The target was the molybdenum cofactor biosynthesis protein MoaD from Actinomycetes: MSLTINYYAAAKASVGQDSQELDFEALPRDGDGRVTRGAVENALIAAHPTAPAGEQPLAEVLERCSFLLDGQACPEPETEIPDGSALDVLPPFAGG

The starting binder was an antibody Fv: VH: QVQLVQSGAEVKKPGASVKVSCKASGYTDTLYFDHWVRQAPGQGLEWMGYIIPDIDLIKYNEKFRGKATMTSDTSASTAYMELSSLRSDDTAVYYCARSDLNERPMEYWGQGTTVTVSS VL: DIVMTQSPSTLSASVGDRVTITCKASQDISNYLAWYQQKPGKAPKLLISDAKKLESGVPSRFSGSGSGTEFTLTISSLQPDDFATYFCQQDSTLPYTFGQGTKLEIK

Predicted complex (target, then binder):
């Protein structure tokens, strides 16, 4: 199946699109055969090496992002990402 | 610290709609979830969904999709929940609650808004 | 949806008693469980997060234990102020779900 990635705010600006699908079968596995959040992040960086003019590179934005896995906070990069799930990429915003 | 103050009690007839507000005071510099939770008379608590106002990200409990509509006005520090096509079994106290993105549980709660649906 | 089952539904006890309330999850929720206290006419109050973490301002007579599918809330020496309904809630998986509640009545 595919993994859905939803981008918000600065992350959306860095990739130039609202969302994308990743081929889950193509993602690297760790030593236990799991796809981790960190592996997904690296795949996204490789897919988006150059930001649109005037925007921060995705690699820099991701350093400050929070993530939701199927609507739940996903704070650890070692967290397993299940096939068919959705990952929301949330950069910090000016508070208010 | 955060304080949540909800709009006053509502009495409605079946078929009407109601919009409950939840105004926050206090400063937050992180992303947060504004939750809505229902409690029917003499019953337990039901999570209805959340909104992350700064990015307008909304997740509904599927039981309430189509019944409840959650919105926010970040300039007024106010979250809203509208209930449509009210029925007598929508009679309940509706709470707003807030959690931090990195802290899962709902730490801050509004005082509740009683919605009574009767003919 | 993850079903949270509390027992007992009602518990009567005297001031000074040690009381225990149990919460069972229909699947493994690790330590993603919270306990709330609710007094009549009031909003719930968060007591314990992450199964065992006592929230600021909550008296030390409250404690939580458990992981996986079985959890307990313990009040070591019941006080008059502890008359309330107690709810567990899982925050492992959406939709969030609550136990049906345990009403603690003081004899």
């Amino acid at each position: 199946m595919s993994l859905t990635i939803n981008y918000y705010a600065a992350a959306k600006a860095s990739v130039g699109q609202d969302s994308q699908e990743l081929d889950f079968e193509a993602l690297p596995r760790d030593g236990d055969g799991r796809v981790t959040r960190g592996a997904v992040e690296n795949a996204l960086i490789a897919a988006h090496p150059t930001a649109p003019a005037g925007e921060q590179p995705l690699a820099e934005v991701l350093e400050r992002c929070s993530f939701l896995l199927d609507g739940q906070a996903c704070p650890e990069p070692e967290t397993e990402i299940p096939d068919g799930s959705a990952l929301d990429v949330l950069p910090p915003f000016a508070g208010g | 610290q955060v304080q949540l103050v909800q709009s006053g009690a509502e009495v409605k007839k079946p078929g009407a709609s109601v919009k409950v507000s939840c105004k926050a005071s206090g400063y937050t510099d992180t992303l947060y979830f504004d939750h809505w939770v229902r409690q029917a008379p003499g019953q337990g608590l039901e999570w209805m969904g959340y909104i992350i106002p700064d990015i307008d990200l909304i997740k509904y409990n599927e039981k309430f999709r189509g019944k409840a509509t959650m919105t926010s006005d970040t300039s007024a520090s106010t979250a809203y929940m509208e209930l449509s096509s009210l029925r007598s079994d929508d009679t309940a106290v509706y709470y707003c609650a807030r959690s931090d993105l990195n802290e899962r549980p709902m730490e801050y709660w509004g005082q509740g808004t009683t919605v009574t649906v009767s003919s | 949806d993850i079903v949270m089952t509390q027992s007992p539904s009602t518990l009567s006890a005297s001031v000074g008693d040690r009381v225990t309330i149990t919460c069972k999850a229909s699947q493994d929720i690790s330590n993603y469980l919270a306990w709330y206290q609710q007094k009549p006419g009031k909003a719930p109050k968060l007591l314990i997060s992450d199964a065992k973490k006592l929230e600021s301002g909550v008296p030390s007579r409250f404690s939580g234990s458990g992981s996986g599918t079985e959890f307990t809330l313990t009040i070591s020496s019941l006080q008059p102020d502890d008359f309330a309904t107690y709810f567990c809630q899982q925050d492992s998986t959406l939709p969030y779900t609550f136990g049906q509640g345990t009403k603690l009545e003081i004899k």

The site comprised MoaD strand residues, including Tyr8, Ser66, Leu68, Asp88 and Leu90, flanked by loops around Gln72 and Phe93. Initially, heavy Leu31, Phe33, Asp54, Ile55, Leu57 and Leu101 covered the strands and target Phe93. Heavy Tyr50 and Arg104 hydrogen-bonded to the backbone of target Gly71 and Ala73, respectively, while light Asp91, Leu94 and Tyr96 engaged the same loop. Numbering is sequential along each chain and follows no antibody scheme.

Each variant was made from, and compared with, the best design so far, termed the template. All structures and effects described here were predicted by computation, and none was measured.

Our calculations indicated that heavy Y50Q, L57P and L101H together strongly disfavored complex formation. In the template, Tyr50 bonded to target Gly71, Leu57 lay against target Tyr8 and Asp88, and Leu101 met target Ser66. The variant could not be placed reliably, so its contacts were unknown. Loss of the tyrosine's reach or distortion of CDR-H2 by proline may have contributed.

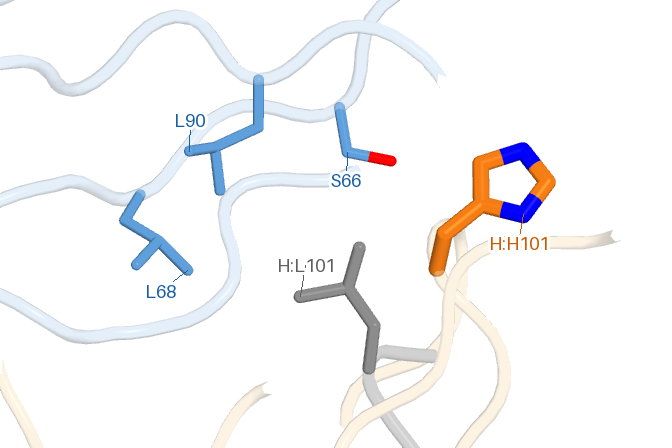
Heavy L101H beside target Ser66, Leu68 and Leu90, with the old side chain in gray, the new one in orange and target residues in blue. Dashes in these pictures mark polar contacts in a single prediction; the description keeps to bonds found in a majority of the models.

For heavy Y50I with light D91R, the predicted effect was highly unfavorable for binding. The original residues had bonded to target Gly71 and Gln72, respectively, and no dependable binding mode emerged without them. Isoleucine lacks the tyrosine hydroxyl, and arginine reverses a charge in CDR-L3, but the two effects could not be separated.

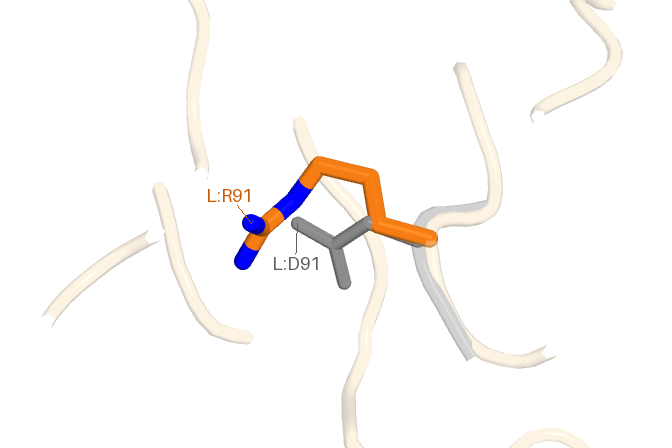
Light D91R, superimposed on the template's pose, with no target residue near enough to be drawn.

Heavy I55V with heavy D100L was flagged for a predicted affinity gain. Ile55 had rested against target Leu90 and Phe93, whereas the smaller valine met target Tyr8, keeping a nonpolar contact with the site. Heavy position 100 had no persistent target contact before or after, so any benefit of removing its charge was presumably indirect. Both substitutions entered the template.

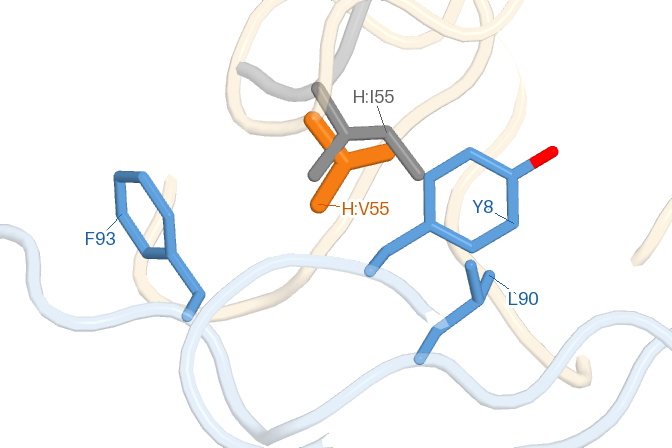
Heavy I55V with target Tyr8, Leu90 and Phe93.

Modeled next were heavy L57F and R104K, which appeared to impair binding severely. Leu57 had lain against target Tyr8 and Asp88, and Arg104 had bonded to the backbone of target Ala73. The variant's position on MoaD was uncertain. A phenyl ring may have crowded the strands, or lysine may have failed to reproduce the hydrogen-bonding geometry of arginine.

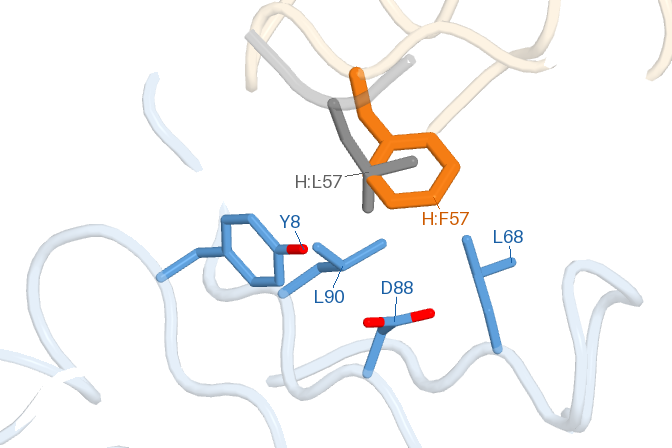
Heavy L57F with target Tyr8, Leu68, Asp88 and Leu90.

For heavy L101V with light D91N, the predicted outcome was a loss of affinity. Leu101 had grazed target Ser66, Leu68 and Ala73 in this template, and the shorter valine brushed only Ser66. Light position 91 went from marginal contact to a backbone hydrogen bond with target Gln72. Reduced coverage by CDR-H3 was therefore a plausible, though unisolated, cause.

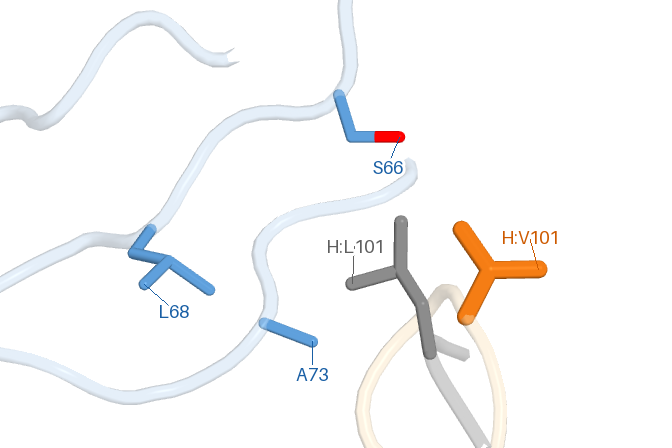
Heavy L101V with target Ser66, Leu68 and Ala73.

The calculations indicated that heavy Y50H with light L94K greatly disfavored association. Both original residues had converged on target Gly71, the tyrosine by a hydrogen bond and the leucine by packing, and the variant gave no trustworthy complex. Glycine lets neighbors approach its backbone closely, an arrangement that a shorter histidine and a charged lysine may have served poorly.

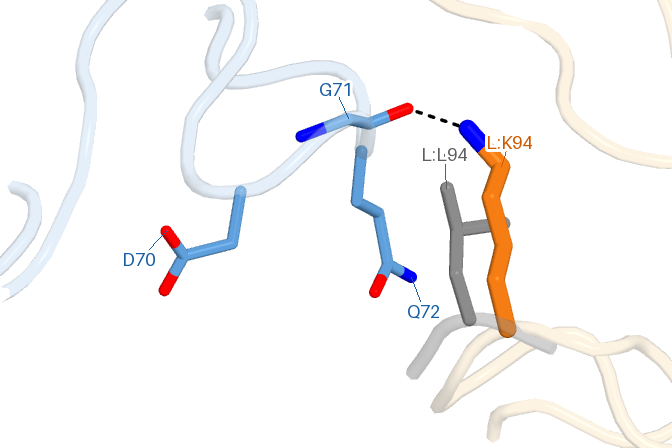
Light L94K with target Asp70, Gly71 and Gln72.

The computed effect of heavy Y50R with light S92F was markedly unfavorable for binding. Tyr50 had supplied the bond to target Gly71, while Ser92 had only skimmed target Gln72. New contacts could not be assigned. This had now happened with glutamine, isoleucine, histidine and arginine at heavy position 50, suggesting a need for tyrosine, although other substitutions always came alongside.

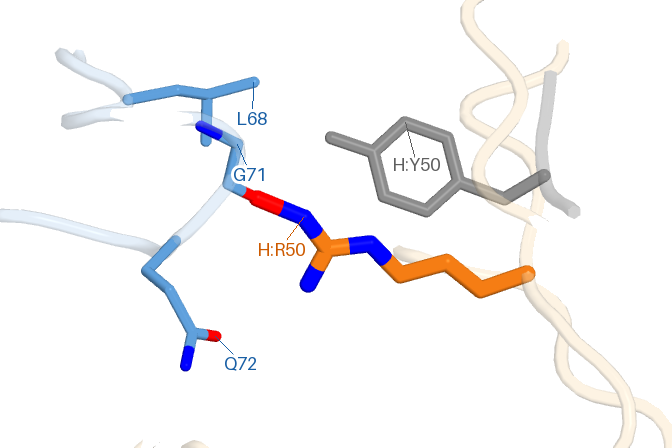
Heavy Y50R with target Leu68, Gly71 and Gln72.

Heavy Y27L with light D91Y was flagged for a predicted affinity loss. Heavy position 27 made no lasting target contact in either form. Light Tyr91 turned a faint contact with target Gln72 into a backbone hydrogen bond, and heavy Arg104 gained packing against target Pro75. However, heavy Lys59 lost its salt bridge to target Asp88, which may have outweighed those additions.

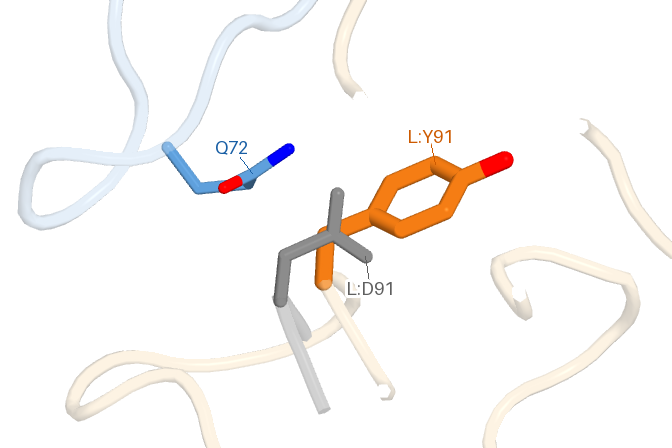
Light D91Y with target Gln72.

When heavy D54S and R104W were modeled, they appeared to impair binding. Ser54 stayed against target Phe93, as the aspartate had. Trp104 lay on target Gln72 and Ala73 but lacked the arginine's hydrogen bond to the Ala73 backbone, suggesting that aromatic bulk was a poor exchange for a polar bond to this loop.

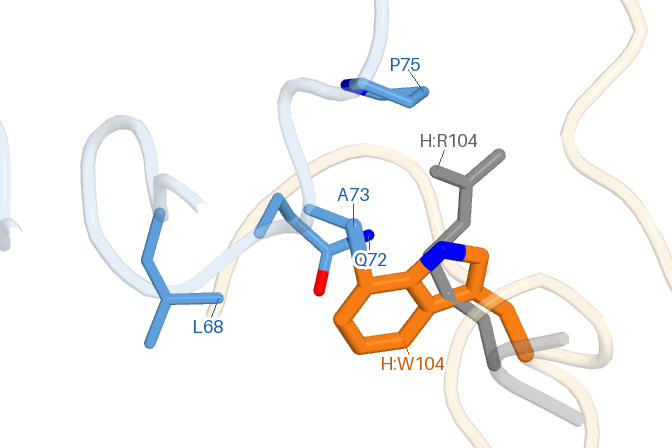
Heavy R104W with target Leu68, Gln72, Ala73 and Pro75.

For light T93S and L94T, the predicted outcome was a large loss of affinity. Thr93 had made only glancing contact with target Gln72, whereas Leu94 had sat against target Gly71. No well-defined complex was obtained. Replacing leucine with a smaller, more polar residue seemed the likelier cause, though it was not tested alone.

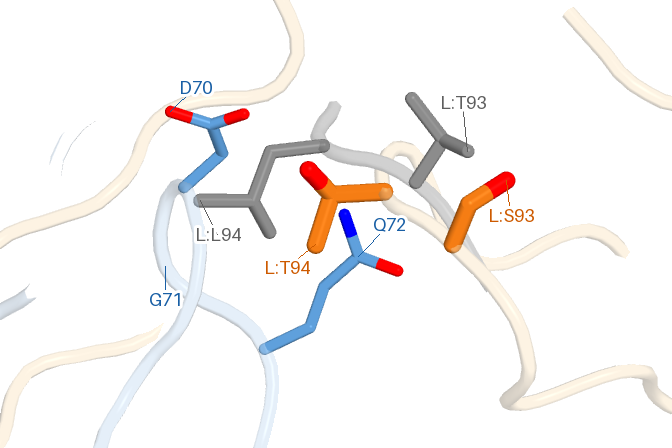
Light L94T and T93S with target Asp70, Gly71 and Gln72.

Our calculations indicated that heavy D54E with light S92Y favored complex formation. Glu54 kept the contact with target Phe93 and added a hydrogen bond to the backbone of target Ala94, plausibly because its extra methylene extended its reach. Light Tyr92, like the serine, scarcely met target Gln72. The new bond offered a possible explanation, and both substitutions were carried forward.

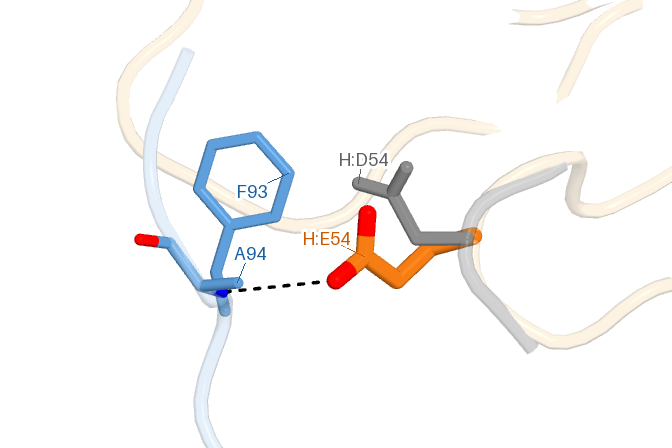
Heavy D54E with target Phe93 and Ala94.

For heavy M106L with light D91N, the predicted effect was favorable for binding. Neither residue at heavy position 106 contacted the target consistently. Light Asp91 already had a backbone hydrogen bond to target Gln72 in this template, and Asn91 kept it. Heavy Arg104 gained packing against target Gln72, but the substituted residues' own contacts did not explain the result. D91N had earlier accompanied a loss, so its own contribution remained unclear. The pair joined the template.

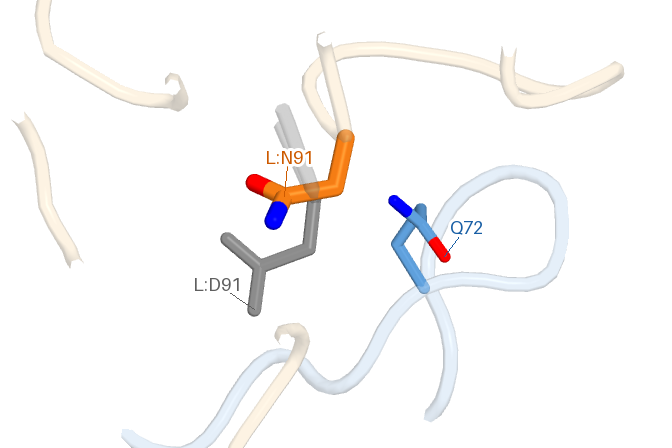
Light D91N with target Gln72.

Heavy F33L, L101I and N102D were together flagged for a predicted affinity gain. Leu101 had packed against target Ser66, and isoleucine extended this to target Leu68 and Leu90, natural partners for a branched aliphatic side chain. Asp102 retained the asparagine's contact with target Pro75 and added a hydrogen bond to target Ser66, whose hydroxyl suits a carboxylate. Leu33 gave up the phenylalanine's contact with target Leu68. Nearby, heavy Val55 exchanged target Pro91 for Leu90, which heavy Leu31 released. The CDR-H3 gains probably outweighed the losses, and all three substitutions were retained.

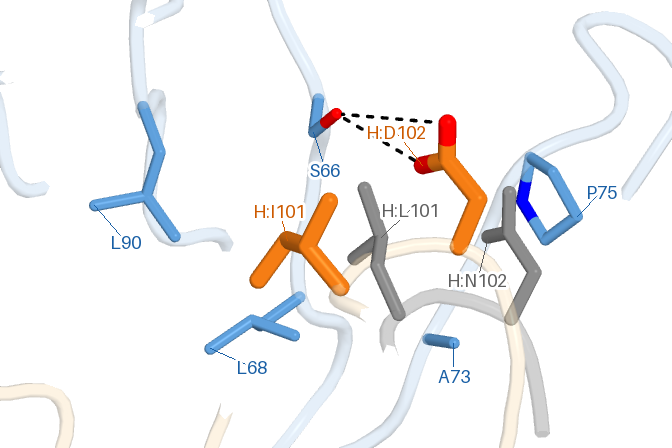
Heavy L101I and N102D with target Ser66, Leu68, Ala73, Pro75 and Leu90.

As modeled, heavy D29G with light L94V appeared to weaken binding. Heavy position 29 had no stable target contact before or after. Light Leu94 had fitted against target Gly71 and Gln72, whereas valine only grazed target Asp70 and Gln72. Nonpolar character without leucine's length thus seemed insufficient, although glycine might also have loosened CDR-H1.

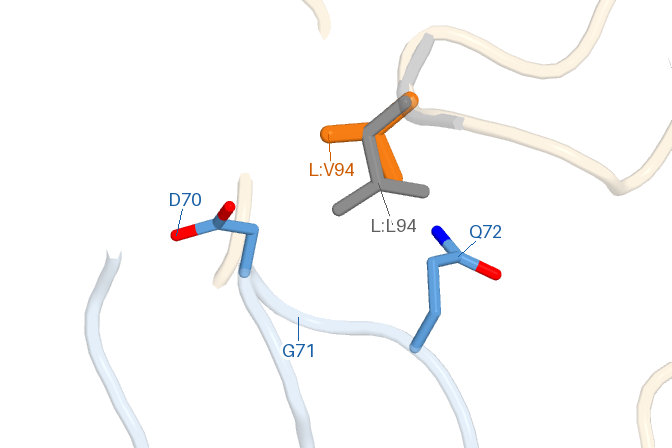
Light L94V with target Asp70, Gly71 and Gln72.

For heavy D102L and E103N, the predicted outcome was a steep loss of affinity. Asp102 had bonded to target Ser66 and rested on target Pro75, while Glu103 had lightly touched target Ala73. The variant's binding mode was unresolved. A leucine side chain cannot bond to serine, and the pair removed two negative charges from CDR-H3; either could have mattered.

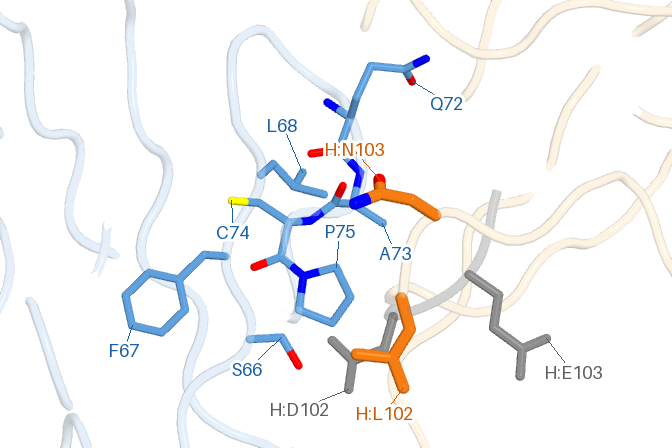
Heavy D102L and E103N, superimposed on the template's pose, with target Ser66, Phe67, Leu68, Gln72, Ala73, Cys74 and Pro75.

The best design overall carried heavy F33L, D54E, I55V, D100L, L101I, N102D and M106L, with light D91N and S92Y. It was predicted to bind far better than the starting Fv, and its interface was modeled with confidence.

Its sequence was: VH: QVQLVQSGAEVKKPGASVKVSCKASGYTDTLYLDHWVRQAPGQGLEWMGYIIPEVDLIKYNEKFRGKATMTSDTSASTAYMELSSLRSDDTAVYYCARSLIDERPLEYWGQGTTVTVSS VL: DIVMTQSPSTLSASVGDRVTITCKASQDISNYLAWYQQKPGKAPKLLISDAKKLESGVPSRFSGSGSGTEFTLTISSLQPDDFATYFCQQNYTLPYTFGQGTKLEIK

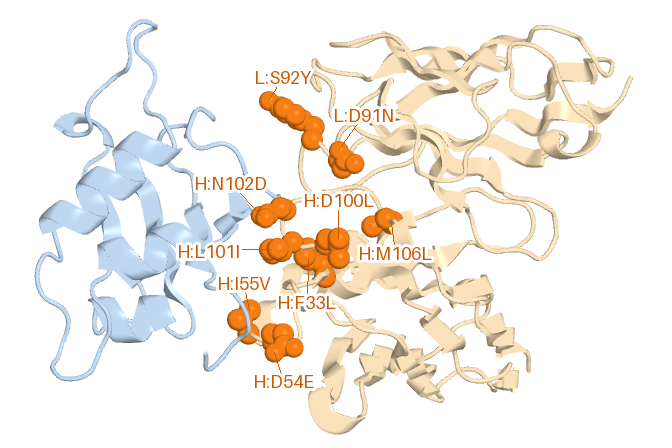
The final complex, with the target in pale blue, the binder in pale orange and side chains that differ from the start as orange spheres.

Taken together, the predictions favored aliphatic side chains over the MoaD strands and hydrogen bonds to the loop around target Gln72. Heavy Val55, Leu57 and Ile101 covered the surface formed by target Tyr8, Leu68 and Leu90, and heavy Leu31 met target Phe93. Heavy Asp102 provided a short polar partner for target Ser66. At the loop, the preferred residues were heavy Tyr50 and Arg104, bonding to the backbone of target Gly71 and Ala73, and light Leu94, packing alongside. Target Gln72 was held by light Tyr96, which was never varied, and by the backbone of light Asn91. Glutamate at heavy position 54 also accompanied a gain, although its bond was not among the final design's main contacts.

The predictions argued against replacing heavy Tyr50 or Arg104, shortening or charging light Leu94, and placing proline or phenylalanine at heavy 57, valine or histidine at heavy 101, or leucine at heavy 102. Because every variant combined substitutions, these preferences for individual positions remained inferences.